# Substitutions in a nanobody against a DUF305 domain-containing protein

The binding site on this DUF305 domain-containing protein poses a mixed chemical problem. Its helices place acidic side chains beside small and aliphatic residues, with a few basic groups nearby, so a binder must cover nonpolar surface without leaving buried charges unpaired. All structures and binding effects described here are computed, not measured.

Target sequence: MTIAKTILAAAVAATAFSAPALAQDAEFQLPEQCTTAAASGGMDHSAMGHGGMHGDQAGGMDAGMMEMMGMGGMDLESMPEHVQENMRKMMITMPAMHEGMMMEDADVAFACGMIAHHQGAIDMAEVLLEHGDDPQMRALAEEIIAAQGPEIERMTTWLAESAN

Starting nanobody (VHH): QLQLQESGPGLVKPSETLSLTCTVSGGFSNLRGFFWSWIRQPPGKGLEWIGHILGKVTTKYNPSLENRVTISVDTSKNQFSLKLSSVTAADTAVYYCARNIGPAPDPPNVDYRGQGTLVTVSS

Computed backbone of the complex, before any changes:
């Protein structure tokens, strides 16, 4: 028990944290209803939508995405932490928003695009709450999160019910 | 439908740390974008708000408890936790985890709540 507890505690921690490599995949993803029918029917959507872009760049940032955001040629590692965190999060949500907006059904495109948009707003508000100290901006960030979290839930639920 | 489940020891000795975990499952179970709260009800008394965490970084605690309370979240496991240090018999209560709509723990601001777990502090 004692030796097994020590070994099991280390193994359980390693197993739990190895299984949390799957939890490191807890980065934002659009609902499954936000993929095109042709792509979902004949192709791996993560390879098409995310893998191709990821394959060229570590960490989900590529030169094209940085150029589109006006950050081409800049060294992100030299910037303040809040800038770096915002850029990393936007590299996930901006492509997701553009992908979601391309759905053929206008209602589905609205829900998919707005889910990603709202996640980006929540991400930015969380970065502010981690790094900012102004009481008015911190209060606004909390209000943004509190308003947009339930809207994401509503749109996600609608997609799950309507896509079936 | 979203489900919240408290877990942890039901008996804690005085001066030790009460430690509870809330597991969030079902429905839309993403912890980001909501206020996740701990609430308790001592025997024969009303509900007392302990504190909340918004997302993964911002906590706010009941001033009467703030020196003894830590609330944390593990978004990868959809869990958030309560630690209450230096407990006494006064900390005996039914403990609930909850999701709040908004920053204040105003009943009826809770839209989902666990069934509660009794924690007894006894020497």
């Amino acid at each position: 028990m004692t030796i097994a507890k020590t070994i099991l505690a280390a193994a359980v921690a390693a197993t739990a944290f190895s299984a949390p490599a799957l939890a490191q995949d807890a980065e934002f993803q659009l609902p499954e209803q936000c993929t095109t029918a042709a792509a979902s029917g004949g192709m791996d959507h993560s390879a098409m939508g995310h893998g191709g872009m990821h394959g060229d760049q570590a960490g989900g940032m590529d030169a094209g995405m940085m150029e589109m955001m006006g950050m081409g040629g800049m060294d992100l590692e030299s910037m303040p932490e809040h800038v770096q965190e915002n850029m990393r999060k936007m590299m996930i949500t901006m492509p997701a928003m553009h992908e979601g907006m391309m759905m053929e059904d206008a209602d589905v495109a609205f829900a998919c695009g707005m889910i990603a948009h709202h996640q980006g707003a929540i991400d930015m508000a969380e970065v502010l709450l981690e790094h900012g100290d102004d009481p008015q901006m911190r209060a606004l960030a909390e209000e943004i999160i509190a308003a947009q979290g339930p809207e994401i839930e509503r749109m996600t639920t609608w997609l799950a019910e309507s896509a079936n | 439908q979203l489900q919240l489940q408290e877990s942890g020891p039901g008996l804690v000795k005085p001066s030790e740390t009460l430690s509870l975990t809330c597991t969030v499952s079902g429905g839309f179970s993403n912890l980001r974008g909501f206020f996740w709260s701990w609430i308790r009800q001592p025997p024969g008394k009303g509900l007392e708000w302990i504190g909340h965490i918004l997302g993964k970084v911002t906590t706010k605690y009941n001033p009467s408890l703030e020196n003894r309370v830590t609330i944390s979240v593990d978004t990868s496991k959809n869990q958030f936790s309560l630690k209450l240090s230096s407990v006494t018999a006064a900390d005996t209560a039914v403990y609930y985890c909850a999701r709040n709509i908004g920053p204040a723990p105003d009943p009826p601001n809770v839209d989902y709540r666990g069934q509660g777990t009794l924690v007894t502090v006894s020497s």

Numbering runs sequentially along each chain and follows no antibody scheme. Every substitution is in the binder. Each variant is made from and compared with the current lead, initially the starting design, and substitutions are carried forward only where stated.

## p.Arg99Asn

With p.Arg99Asn, predicted affinity falls sharply. Arg99 in CDR3 forms a salt bridge with target Glu153, whereas the variant cannot be placed reliably on the target. Asparagine is shorter and neutral, and probably cannot replace that pairing.

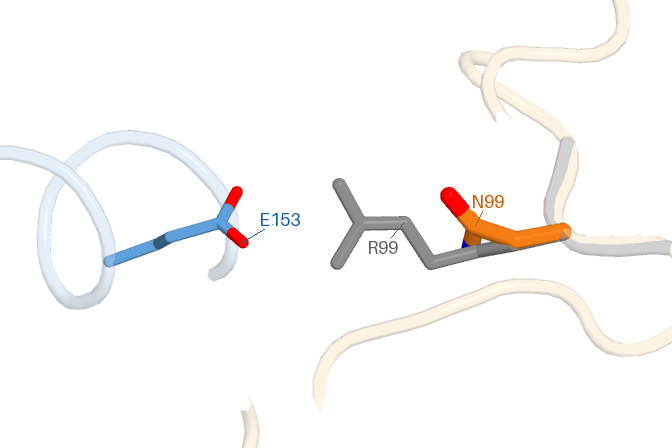
Close-up of p.Arg99Asn overlaid on the lead's pose, with the old side chain gray, the new one orange and target Glu153 blue. The close-ups each come from a single predicted structure, whose polar contacts are dashed; the text follows the consensus of the predictions, so the two can differ.

## p.Lys56Ser

The substitution p.Lys56Ser leaves predicted affinity about level. Lys56 in CDR2 lies near the like charge of target Lys89, while serine only grazes target Glu126. Removing the possible repulsion, with no substantial contact in its place, appears to bring little benefit.

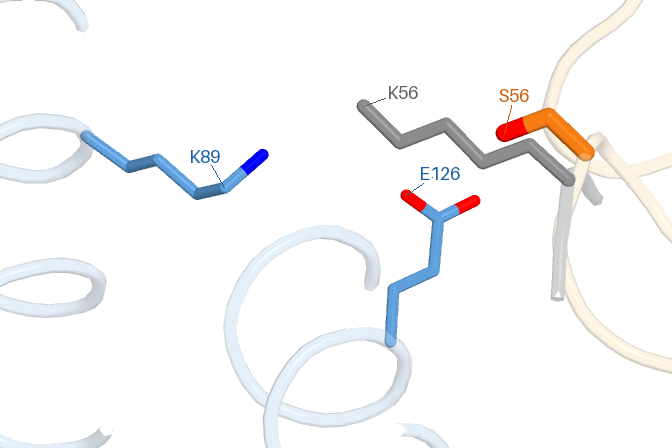
The p.Lys56Ser site with target Lys89 and Glu126.

## p.Phe34Ser

Predicted affinity falls steeply with p.Phe34Ser. Phe34 in CDR1 rests against target Gly149, Pro150 and Glu153, and no dependable binding geometry emerges with serine. Glycine leaves the helix backbone exposed, a surface that a flat ring likely covers much better than a small polar group.

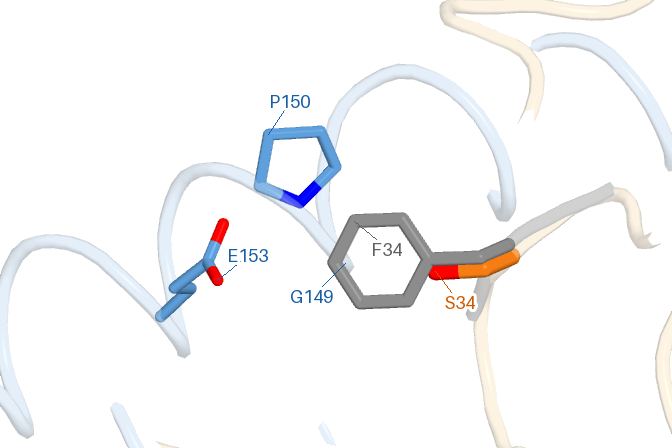
Overlay of p.Phe34Ser on the lead's pose, with target Gly149, Pro150 and Glu153.

## p.Gly33Gln and p.Ala104Ser

Together, p.Gly33Gln and p.Ala104Ser cause a large fall in predicted affinity. Gly33 in CDR1 skims target Ile122, Ile145, Ala146, Gly149 and Pro150, while Ala104 in CDR3 has no consistent contact. The variant's placement is uncertain. Glutamine may lack room against the helices, although the two effects are not separated.

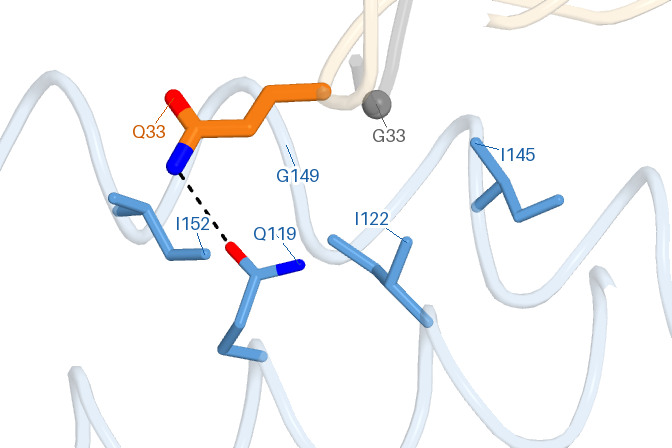
The p.Gly33Gln site with target Gln119, Ile122, Ile145, Gly149 and Ile152.

## p.Thr58Val and p.Arg99Ser

When p.Thr58Val accompanies p.Arg99Ser, predicted affinity falls markedly. Thr58 in CDR2 lightly touches target Leu129, Arg138 and Glu142, and valine replaces its hydroxyl with a methyl. Serine removes the charge that pairs with target Glu153. No reliable complex results, plausibly because that bridge is gone, though valine may contribute.

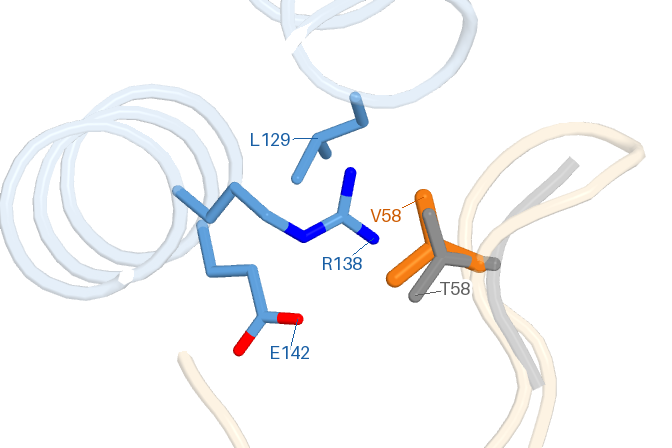
Overlay of p.Thr58Val on the lead's pose, with target Leu129, Arg138 and Glu142.

## p.Arg99Tyr

For p.Arg99Tyr, predicted affinity falls far below that of the current lead. Tyrosine offers bulk and a hydrogen-bond donor but no positive charge for target Glu153, and the binding mode is unresolved. Alongside asparagine and serine, this suggests that the salt bridge matters more than size or polarity alone.

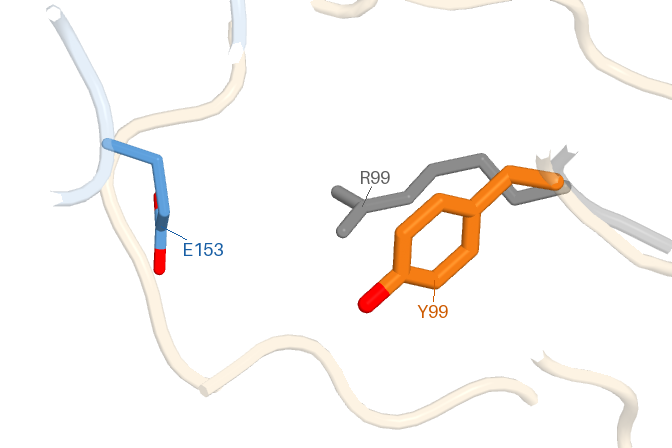
The p.Arg99Tyr site with target Glu153.

## p.Phe28Arg

Predicted affinity falls with p.Phe28Arg. Phe28 in CDR1 lies against target Ile152, Glu153 and Thr156, but the arginine variant has no well-defined placement. Despite the nearby carboxylate, this patch seems to favor an aromatic face over a flexible cation.

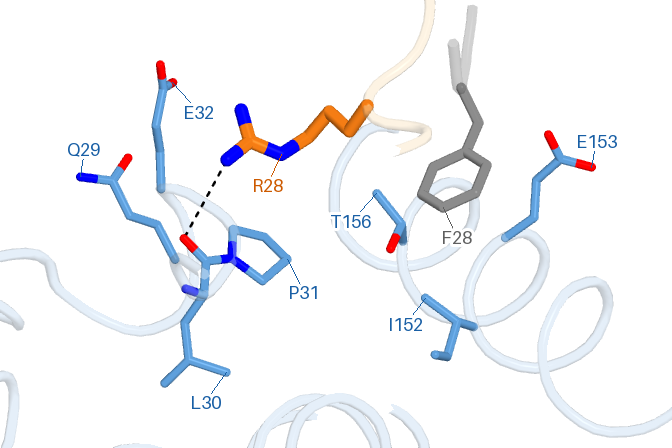
The p.Phe28Arg site with target residues including Ile152, Glu153 and Thr156.

## p.Leu54Arg

The p.Leu54Arg variant shows a steep fall in predicted affinity. Leu54 in CDR2 nestles against target Glu142 and Ile145, and with arginine the complex is no longer modelled reliably. Arginine could in principle pair with the glutamate, but compact nonpolar packing appears more valuable here.

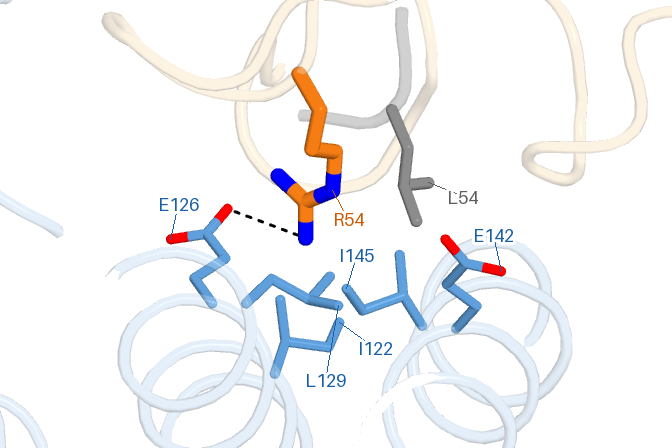
The p.Leu54Arg site with target Ile122, Glu126, Leu129, Glu142 and Ile145.

## p.Gly33Ile and p.Pro105Gly

Combining p.Gly33Ile with p.Pro105Gly makes predicted affinity fall. Branched isoleucine may crowd the spot near target Ile145 and Gly149 that glycine only brushes. Binder Pro105 makes no lasting contact, but its replacement could loosen CDR3. Without a trustworthy pose, both explanations remain open.

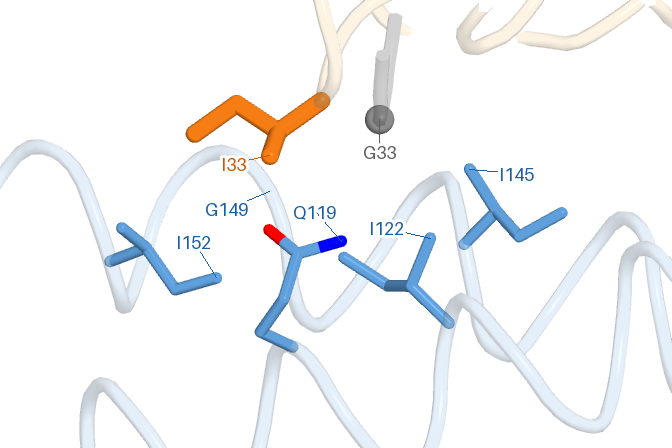
The p.Gly33Ile site with target Gln119, Ile122, Ile145, Gly149 and Ile152.

## p.Thr58Trp

With p.Thr58Trp, predicted affinity falls substantially. Threonine makes glancing contact with target Leu129, Arg138 and Glu142, whereas tryptophan yields no convincing bound arrangement. The indole is probably too large, since light contact need not imply spare room.

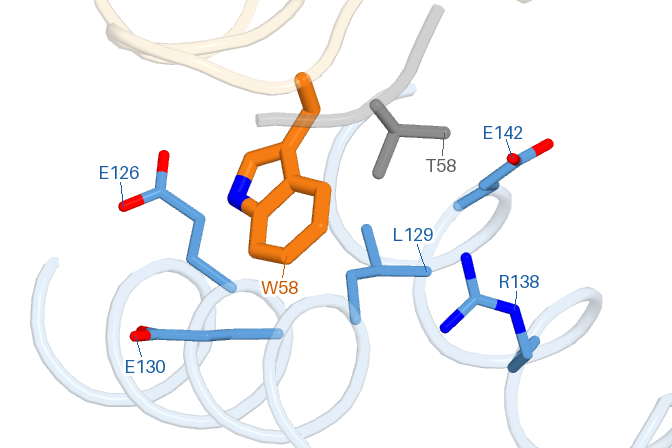
The p.Thr58Trp site with target residues including Leu129, Arg138 and Glu142.

## p.Gly33Ala and p.Asn100Glu

Predicted affinity falls for the pair p.Gly33Ala and p.Asn100Glu. Alanine adds a methyl where glycine approaches target Ile145 and Gly149. Asn100 in CDR3 has no regular partner, but glutamate adds negative charge to a binder facing an acidic site. Crowding or repulsion could be responsible, and the variant's geometry is too uncertain to distinguish them.

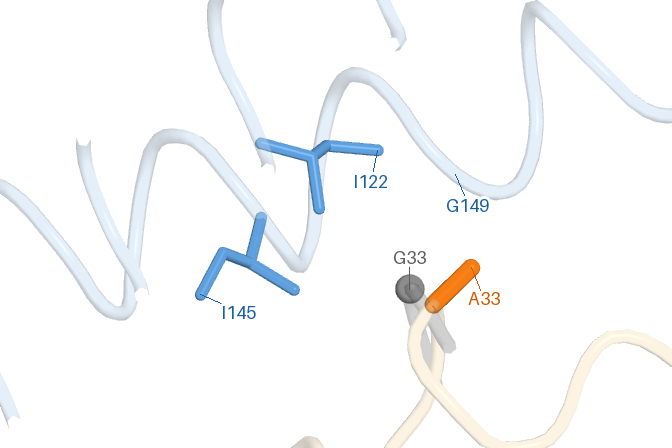
Overlay of p.Gly33Ala on the lead's pose, with target Ile122, Ile145 and Gly149.

## p.Phe28Tyr and p.Asn100Gln

With p.Phe28Tyr and p.Asn100Gln, predicted affinity rises, and this variant becomes the current lead. Tyrosine keeps the ring contacts with target Ile152, Glu153 and Thr156, while glutamine, like asparagine, has no steady partner. The binder shifts, and its Thr58 gains a hydrogen bond to target Glu142. That bond may help, but this comparison credits neither substitution individually.

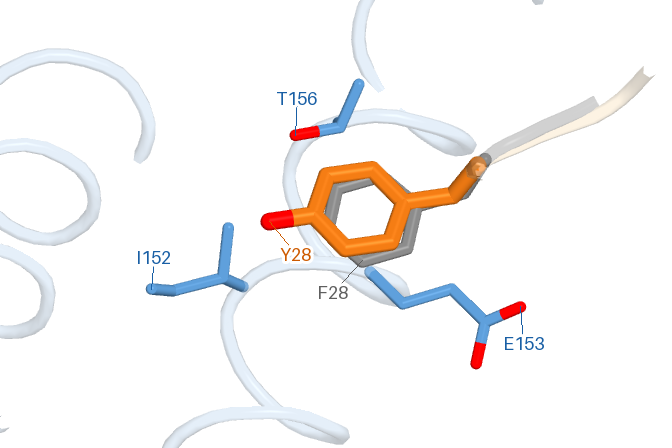
The p.Phe28Tyr site with target Ile152, Glu153 and Thr156, the earlier binder overlaid on the variant's pose.

## p.Tyr28Phe and p.Thr58Ser

After p.Tyr28Phe and p.Thr58Ser, predicted affinity is essentially unchanged. Although the pose moves, phenylalanine covers the same target residues as tyrosine, and serine preserves both the packing and the hydrogen bond with target Glu142. The hydroxyl at binder position 58 may matter more than the methyl, though opposing effects could be cancelling.

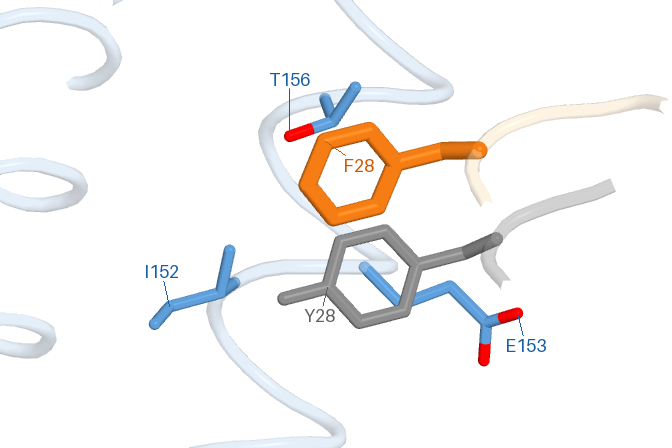
The p.Tyr28Phe site with target Ile152, Glu153 and Thr156.

## p.Gly26Phe and p.Arg32Lys

A fall in predicted affinity follows p.Gly26Phe and p.Arg32Lys, both in CDR1. Position 26 makes no persistent contact before or after. Lysine, like arginine, bridges to target Asp123 and Glu126 near target Lys89. However, the binder repositions and its Phe35 loses contact with target Ala146. Either lysine's shorter reach or the loss of glycine's flexibility could underlie that movement.

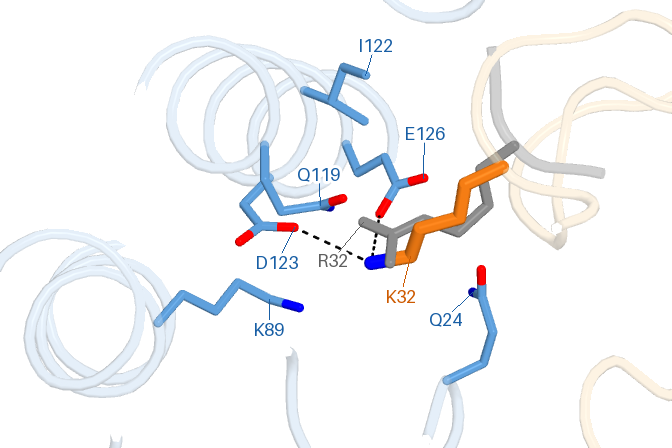
The p.Arg32Lys site with target residues including Lys89, Asp123 and Glu126.

## p.Lys56Arg

Predicted affinity rises with p.Lys56Arg, which is carried into the current lead. Before the substitution, binder Lys56 forms a salt bridge with Asp25 in a target loop. In the shifted pose, arginine instead packs against and pairs with helical target Glu126. Its broad guanidinium group seems to gain enough there to outweigh the proximity of target Lys89.

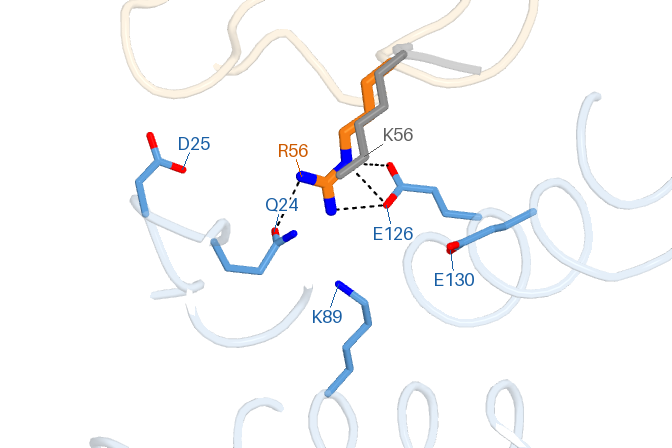
The p.Lys56Arg site with target residues including Asp25, Lys89 and Glu126.

## p.Tyr28Phe

When p.Tyr28Phe is made alone, predicted affinity falls. Both rings contact target Ile152, Glu153 and Thr156, so the contacts do not explain the difference. The comparison nevertheless isolates a modelled benefit of the tyrosine hydroxyl in this background.

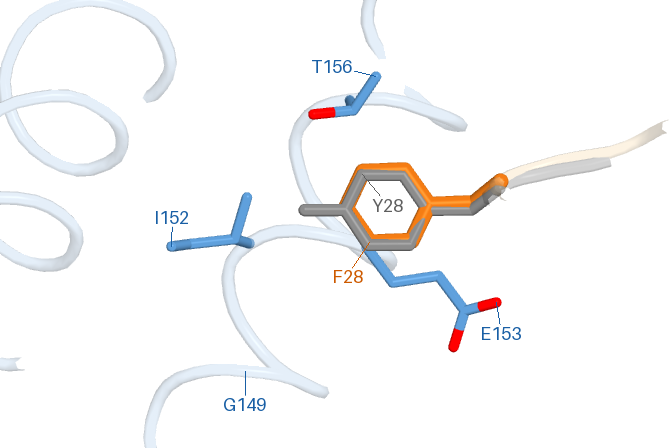
The p.Tyr28Phe site with target Gly149, Ile152, Glu153 and Thr156, the earlier binder overlaid on the variant's pose.

## p.Gly33Arg and p.Arg56Lys

With p.Gly33Arg and p.Arg56Lys, predicted affinity falls sharply. The binder loses the arginine that engages target Glu126, gains bulk where glycine skims target Gly149 and Pro150, and cannot be positioned with confidence. The previous lead has a defined pose with Lys56 and differs from this variant only at position 33, which implicates Arg33, probably through crowding.

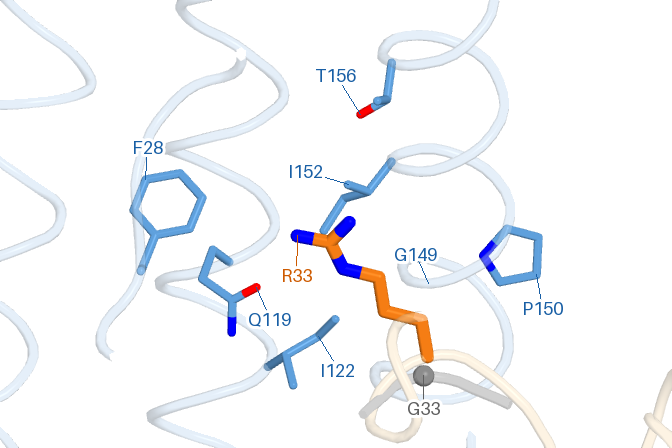
Overlay of p.Gly33Arg on the lead's pose, with target residues including Ile122, Gly149 and Pro150.

## The design with p.Phe28Tyr, p.Lys56Arg and p.Asn100Gln

The best design overall carries p.Phe28Tyr, p.Lys56Arg and p.Asn100Gln. Its predicted affinity is far above that of the starting design, and its interface is modelled with moderate confidence.

Final sequence: QLQLQESGPGLVKPSETLSLTCTVSGGYSNLRGFFWSWIRQPPGKGLEWIGHILGRVTTKYNPSLENRVTISVDTSKNQFSLKLSSVTAADTAVYYCARQIGPAPDPPNVDYRGQGTLVTVSS

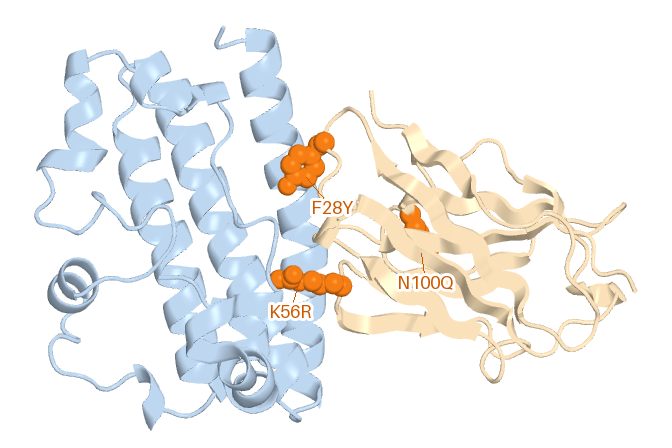
The final complex, with the target pale blue, the binder pale orange and the side chains that differ from the start as orange spheres.

The predictions favor a binder that combines close helix packing with well-placed arginines. Binder Arg99 pairs with target Glu153, Arg32 with target Asp123 and Glu126, and Arg56 with target Glu126. Aromatic rings at binder positions 28, preferably tyrosine, and 34 cover the target helix from Gly149 to Thr156, while binder Leu54 supplies aliphatic packing on target Glu142, Ile145 and Ala146. A small hydroxyl-bearing residue at binder position 58 suits target Glu142. Binder Phe35 contacts target Ala146, and binder Val57 contacts target Glu126 and Leu129, although neither position is varied.

The predictions disfavor neutral replacements for binder Arg99, loss of the rings at 28 and 34, and bulk at 58. Glycine appears safest at 33, though each alternative is introduced alongside a second substitution. Despite the site's acidity, positive charge is favored selectively, where it reaches a carboxylate without displacing nonpolar packing or crowding the helices.